Designing a nanobody against an ATP synthase delta/epsilon domain

The target was an ATP synthase F1 complex delta/epsilon subunit N-terminal domain-containing protein from Candidatus Kaiserbacteria bacterium, possibly just one domain of it. The site lay mostly on beta strands, where hydrophobic side chains sat among polar and acidic ones.

Target sequence: MRCVISSPTNTDTYATLRSVILPTVRGTEQVLSGHAEYITRIDSGDVRLEAEDGTVEAVPVHNAICWVSAGEVRIIL

Starting nanobody (VHH, 124 residues): QVQLVESGGGLVQAGGSLRLSCAASRRLDKSYEMAWFRQAPGKEREFVAKIGWSGKFTTYGDSVKGRFTISRDNAEYLVYLQMDSLKPEDTAVYYCAAGRISPNSRIPEKYDYWGQGTQVTVSS

The two are predicted to dock like this:
Amino acid sequence: MRCVISSPTNTDTYATLRSVILPTVRGTEQVLSGHAEYITRIDSGDVRLEAEDGTVEAVPVHNAICWVSAGEVRIIL
Amino acid sequence: QVQLVESGGGLVQAGGSLRLSCAASRRLDKSYEMAWFRQAPGKEREFVAKIGWSGKFTTYGDSVKGRFTISRDNAEYLVYLQMDSLKPEDTAVYYCAAGRISPNSRIPEKYDYWGQGTQVTVSS
């Protein structure tokens, strides 16, 4: 699966992910491949990107909308 | 404080390859990412590539995607830029940079530390 983080100035794509962990306003949510389509918000927190080998990196995000669809997580800043 | 030193620049014919290195004076923590930028005469600095702390997450500028590869060796505090299929348009001063991880990390102003640059010249 992949995660796309878009801002007015650039778009970063993170491919070949096992999971994406979202610090949503409703709590921490893990997104795996095959996750149902939904939309949520991130007030503030780290989006955690897990590679297939279990390596995790965190990207700090504020005031974002997250859209999960078709094996992709889109984070719109 | 950290110092960044680039090396490996030089003159190469179009279609050739070159490998740039960036040595850091000490290891930066997990909140930092490393990047390469380049600047041709009369142009603004252009984002080339970035790499996260783990070395697993890389991003490339559209003009170099598929030709350049960024990698790192954390044990040696080194970041590399392998440049293949070089074109005259790749002629520039290449800069190594380090800054805190950010969704807007393609902007030079987000980087706290910069090397002095290494010249890459690609002749036709």

All structures and binding outcomes here came from computation, and none was measured. Numbering runs sequentially along each chain, with no antibody scheme.

The starting binder used two loops. In CDR2, K50 and K56 formed salt bridges with target D12 and D53, respectively, S54 hydrogen-bonded to target E57, and F57 lay against a largely hydrophobic patch. In CDR3, I101 and P103 met target V59, while N104 and R106 reached the stretch from target S7 to D12. Each design was made from the best one so far, called the template, and compared with it. All changes were to the binder.

The first design combined T59→H in CDR2 with P103→A in CDR3. T59 had only grazed target D12, while P103 had rested on target V59 and L77. Edited this way, the binder was predicted to bind more strongly, and it became the template. H59 lay against target D12 and Y14 and hydrogen-bonded to the backbone of T13, whereas A103 made only light contacts. The histidine's longer reach seemed the likelier source of the gain, though neither change was tested alone.

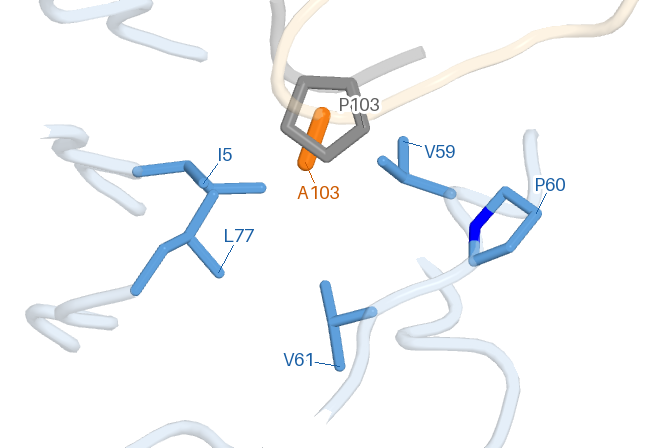
P103→A, with the old side chain in gray, the new one in orange, and target I5, V59, P60, V61 and L77 in blue. Each close-up shows one of several predicted models, with close polar atoms joined by dashes; some don't hold up in repeat predictions, and the text doesn't count them.

G52→K placed a long side chain in CDR2, where glycine had made faint contact with target E57. The computed effect on binding was about neutral, and the template stayed. K52 hydrogen-bonded to target Y14 and leaned on Y14 and E57, but binder I101 lost its packing against target V59. The gain and the loss may have cancelled.

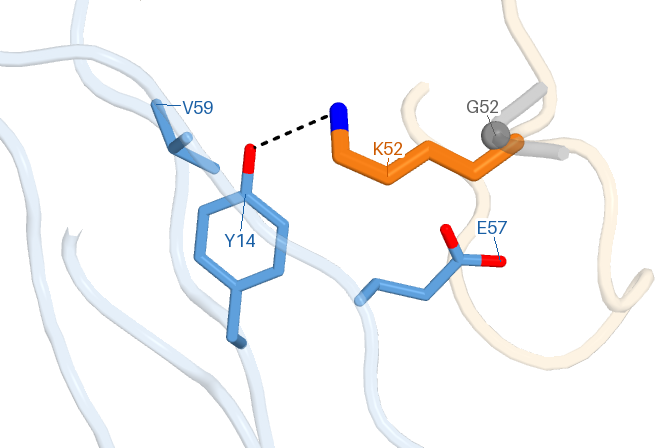
G52→K beside target Y14, E57 and V59.

F57→A removed the CDR2 ring that sat against target Y14, L17, L49 and E57. With alanine present, the binder's modelled hold loosened greatly, and the change was dropped. The binder could no longer be placed reliably on the target. A methyl group was probably far too small to cover the hydrophobic surface that the ring had buried.

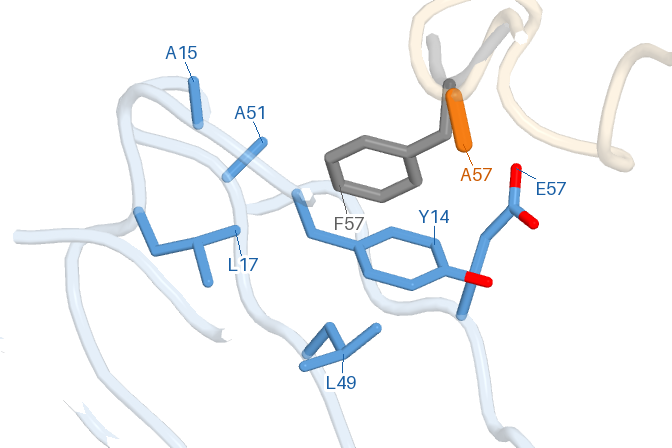
F57→A laid onto the template's pose, with target Y14, L17, L49, A51 and E57.

I101→M altered the CDR3 residue resting on target V59 and P60. The change was expected to leave binding about as it was, and it was not kept. M101 only brushed the target from E57 to P60. The lighter contacts did not explain the unchanged outcome, though they suggested that isoleucine's exact fit was not essential.

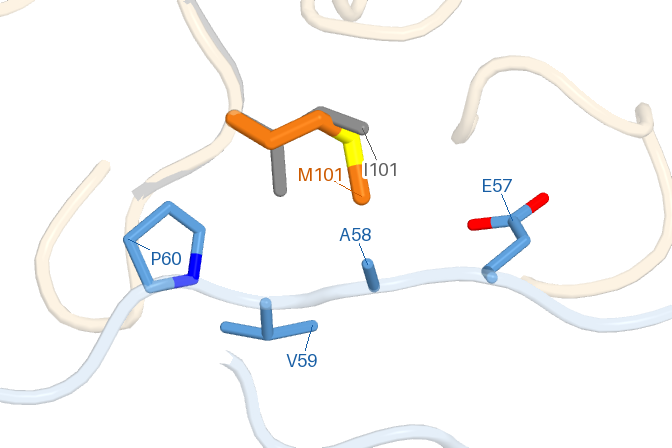
I101→M along target E57, A58, V59 and P60.

The next design carried G55→L and F57→L in CDR2 and S102→T in CDR3. G55 and S102 had skimmed target E57 and V59, respectively, and F57 had covered the patch around target L17 and L49. Built into the template, these changes sharply loosened predicted binding and were discarded. No dependable pose emerged. Given the alanine result, loss of the ring was a plausible cause, but the other changes could have contributed.

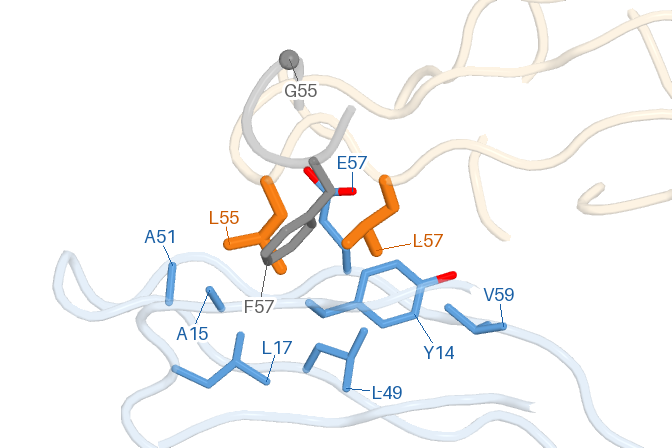
F57→L and G55→L near target Y14, L17, L49, E57 and V59.

S54→N, A103→G and S105→I came together. S54 had nestled against target E57 and hydrogen-bonded to it, partly through the backbone. A103 had lightly touched target I5, V59 and their neighbors, and S105 in CDR3 had no lasting contact. So edited, the binder was predicted to bind far less strongly, and the template stood. With no trustworthy structure, a disturbed fit at position 54 could not be told apart from a more flexible CDR3 or an exposed isoleucine.

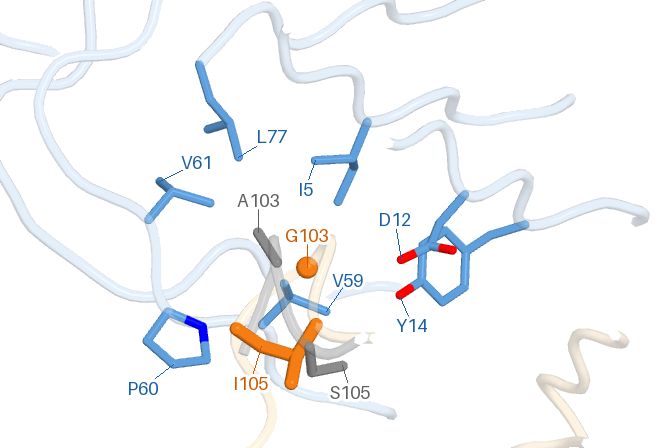
A103→G and S105→I with target I5, D12, Y14, V59 and L77.

G55→M replaced the CDR2 glycine that skimmed target E57. Its computed effect was unfavorable for binding, and glycine was retained. M55 found no stable partner, and neighboring binder S54 lost both its backbone hydrogen bond and its packing with target E57. Glycine adopts backbone angles that other residues resist, so it may have allowed the turn that positioned S54.

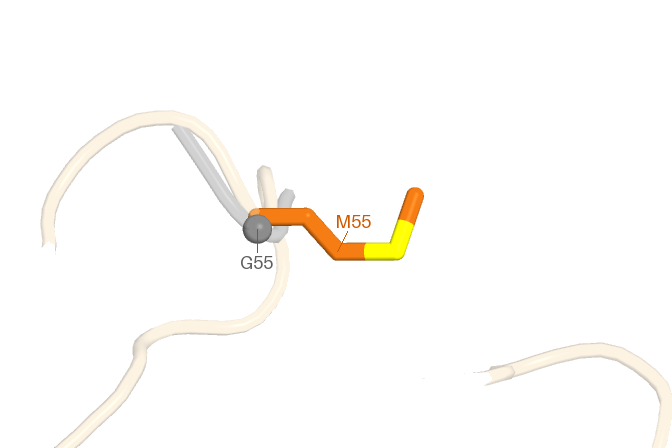
G55→M, with no target residue near enough to be drawn.

G52→N, F57→L and R106→I spanned both loops. G52 had been just within reach of target E57, and F57 had covered the hydrophobic patch. R106 had lain along target N10, hydrogen-bonded to the T11 backbone and paired with D12. With these changes present, the predicted hold became much looser, and the design was set aside. Its placement was too uncertain to give contacts. Losing both a ring and a salt bridge offered a likely explanation, with neither isolated.

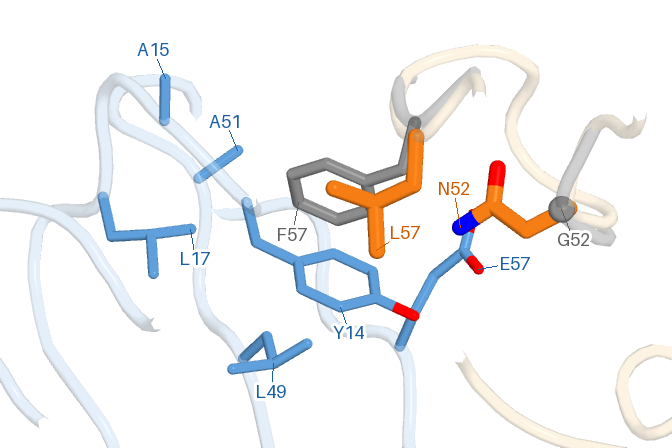
F57→L and G52→N laid onto the template's pose, with target Y14, L17, L49 and E57.

K50→N changed the CDR2 lysine that formed a salt bridge with target D12. It was expected to weaken binding severely and was not carried forward. The modelling settled on no convincing complex. Short, neutral asparagine presumably could neither reach the aspartate nor offset its charge.

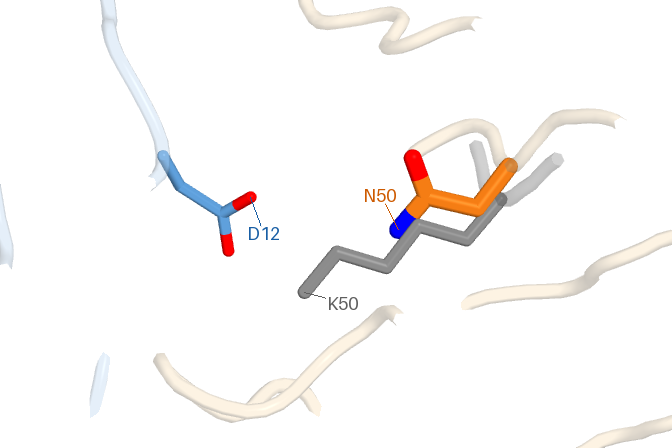
K50→N beside target D12.

K56→L changed another CDR2 lysine, which lay against target A51 and T55 and formed a salt bridge with D53. Introduced into the template, it tightened predicted binding, and this design became the new template. L56 kept only the contact with target T55, while binder N104 gained packing against target D12. The salt bridge was evidently dispensable here. Leucine may have supplied nonpolar contact without the cost of drawing a charge away from water.

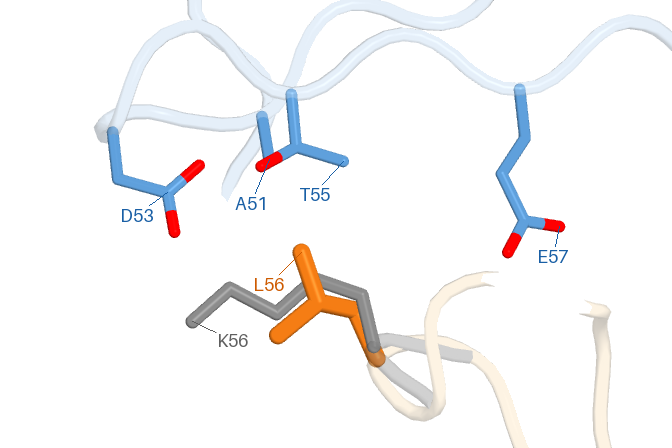
K56→L among target A51, D53, T55 and E57.

S54→M and I101→Y enlarged one residue in each loop. S54 had hydrogen-bonded to target E57, and I101 had rested on target V59 and P60. With this pair, the binder was predicted to bind much less strongly, so neither was kept. No reliable pose was found. Methionine lacked serine's hydroxyl and tyrosine might have crowded the target strand, so either could have been responsible.

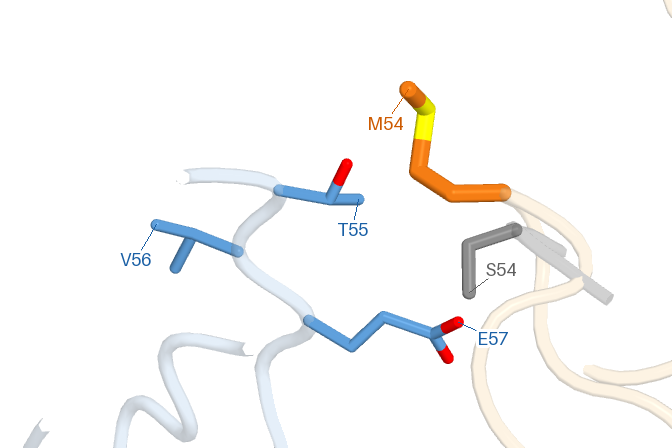
S54→M beside target T55, V56 and E57.

Another design joined G52→Y, L56→R and S105→Q. G52 had grazed target E57, L56 had leaned on target T55, and S105 had no regular partner. The computed effect was favorable for binding, and all three entered the template. Y52 hydrogen-bonded to target Y14 and spread over Y14, E57 and V59. R56 lay against target A51 and T55 and restored the salt bridge to D53, while Q105 stayed unengaged.

Elsewhere, binder H59 traded its hydrogen bond to the target T13 backbone for one to Y14, and binder A103 settled against target I5. Binder K50 lost its salt bridge to target D12, and binder S54 its packing against target E57. Filling the space beside glycine with a hydrogen-bonding ring plausibly outweighed those losses, but the credit belonged to the set.

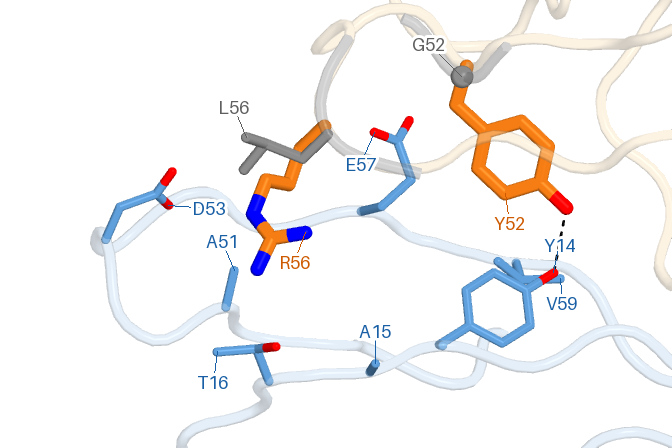
L56→R and G52→Y with target Y14, A51, D53, E57 and V59.

R56→N shortened the side chain that reached target A51, T55 and D53. With asparagine present, the modelled hold loosened greatly, and arginine stayed. No credible complex remained to inspect. Lost charge alone seemed an insufficient reason, since neutral leucine had done well on an earlier template. Lysine, leucine and arginine all offered target T55 a stretch of hydrocarbon that asparagine lacked.

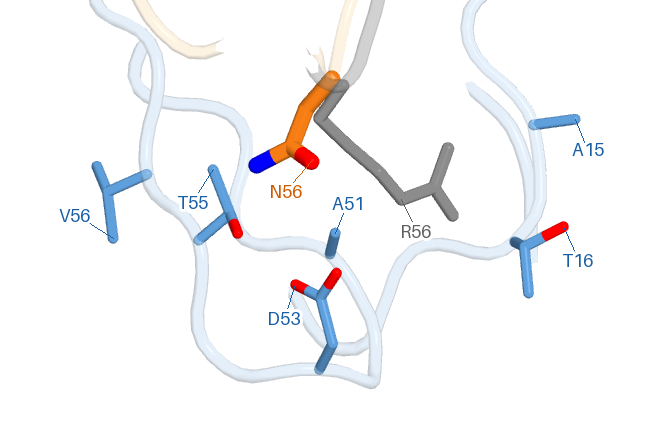
R56→N laid onto the template's pose, with target A15, T16, A51, D53 and T55.

R56→K, H59→T and A103→P restored three starting residues. R56 had contacted target A51, T55 and D53, H59 had engaged target D12 and Y14, and A103 had met target I5. The combination was expected to weaken binding and was not adopted. K56 kept target D53 and T55 but lost A51, T59 only grazed target D12, and P103 rested on target I5 and V59. Binder W53 and N104 gained backbone hydrogen bonds to target E57 and D12, respectively. The clearest loss of contact was at position 59, making it the leading suspect.

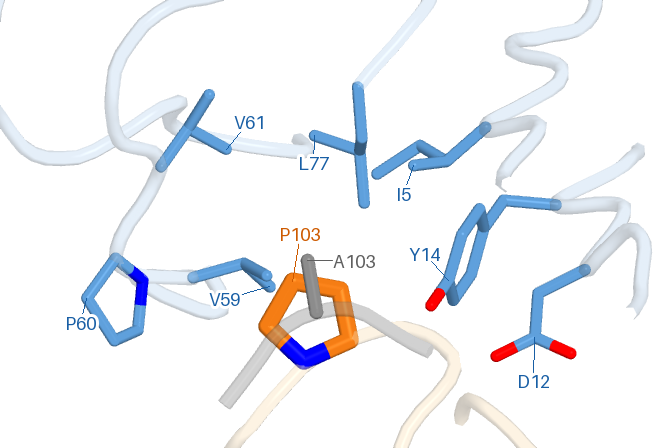
A103→P with target I5, D12, Y14, V59 and L77.

Y52→P was paired with R106→S. Y52 had covered target Y14, E57 and V59, and R106 had met target N10 and formed a salt bridge with D12. Placed in the template, the pair greatly loosened predicted binding and was rejected. P52 touched only target E57, and S106 hydrogen-bonded to target N10. Binder F57 lost target L49, binder I101 lost target P60, and the hydrogen bond from binder H59 moved from target Y14 back to T13. Binder K50 regained its salt bridge with target D12. The scattered losses suggested that both loops had shifted.

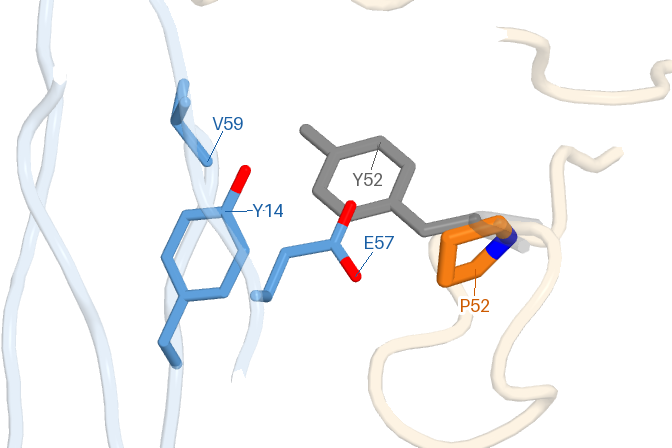
Y52→P beside target Y14, E57 and V59.

S54→Y put a ring in place of the serine that hydrogen-bonded to target E57. Edited so, the binder was predicted to bind far less strongly, and serine was retained. Y54 lay against target V56 and no longer bonded to E57. Tyrosine still carried a hydroxyl, but probably held it too far from the backbone to do the same job.

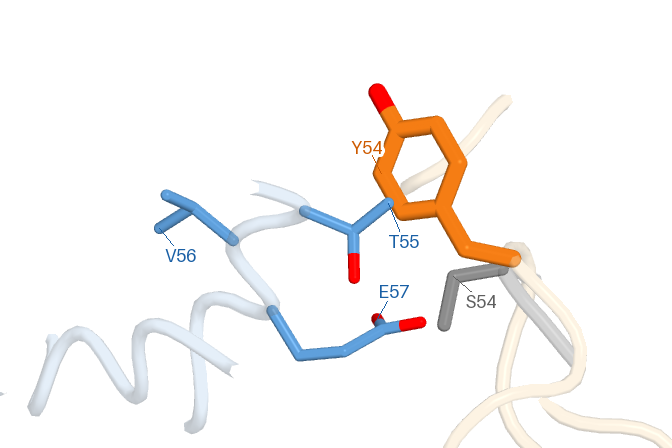
S54→Y next to target T55, V56 and E57.

S102→T and A103→P altered adjacent CDR3 residues. S102 had brushed target P60, and A103 had sat against target I5. The computed effect was about neutral for binding, leaving the template in place. T102 made no persistent contact, while P103 met target I5, V59 and P60. Binder W53 and N104 again gained backbone hydrogen bonds to target E57 and D12, and the contacts did not explain why no benefit followed. Proline thus appeared tolerable, which pointed to position 59 or 56 in the earlier triple reversion.

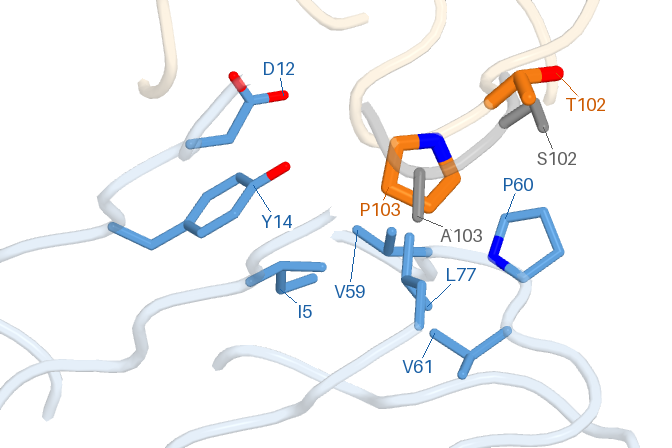
A103→P and S102→T with target I5, V59, P60, V61 and L77.

S54→N was tried alone, at the serine hydrogen-bonded to target E57. With it present, the predicted hold loosened sharply, and the change was not kept. The binder had no well-defined placement. Asparagine can also form hydrogen bonds, so serine's small size and geometry probably mattered beyond its polarity. This change might also have been enough to account for the earlier result with A103→G and S105→I, although the template differed.

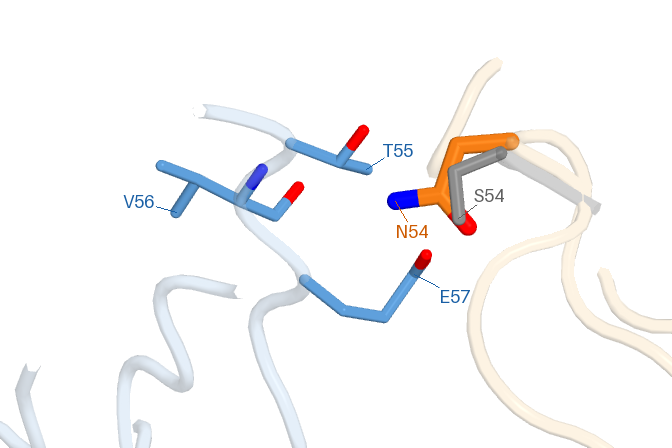
S54→N laid onto the template's pose, with target T55, V56 and E57.

The best design overall carried G52→Y, K56→R, T59→H, P103→A and S105→Q relative to the start. It was predicted to bind far better than the starting nanobody, with moderate confidence in the modelled interface.

Final sequence: QVQLVESGGGLVQAGGSLRLSCAASRRLDKSYEMAWFRQAPGKEREFVAKIYWSGRFTHYGDSVKGRFTISRDNAEYLVYLQMDSLKPEDTAVYYCAAGRISANQRIPEKYDYWGQGTQVTVSS

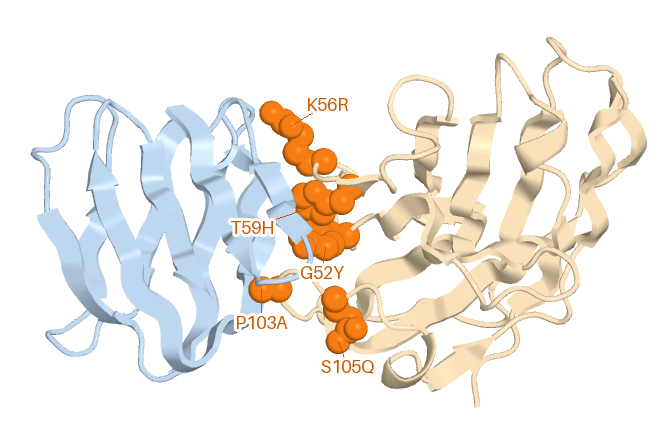
The whole final complex, with the target in pale blue, the binder in pale orange, and side chains that differ from the start as orange spheres.

The predictions favored a binder that gathered CDR2 rings around target Y14. Binder F57 covered the adjoining L17 and L49 patch, while Y52 and H59 each combined packing with a hydrogen bond to Y14, although both arrived alongside other changes. Near target E57, the preference was for a small serine at binder position 54 and glycine at 55. Position 56 suited a side chain with enough hydrocarbon to lie against target T55, with or without a charge for D53. Lysine was favored over asparagine at binder position 50, though its salt bridge was absent from the final model.

In CDR3, the favored design set nonpolar residues at 101 and 103 against target V59, P60 and I5, with some latitude for methionine at 101 and proline at 103. Binder N104, never varied, hydrogen-bonded to target I5 and N10, and binder R106 paired with target D12. The predictions argued against alanine at 57, larger residues at 54 or 55, and asparagine at 50 or 56. Leucine at 57, proline at 52 and replacement of R106 also looked unfavorable, but were seen only in combination with other changes.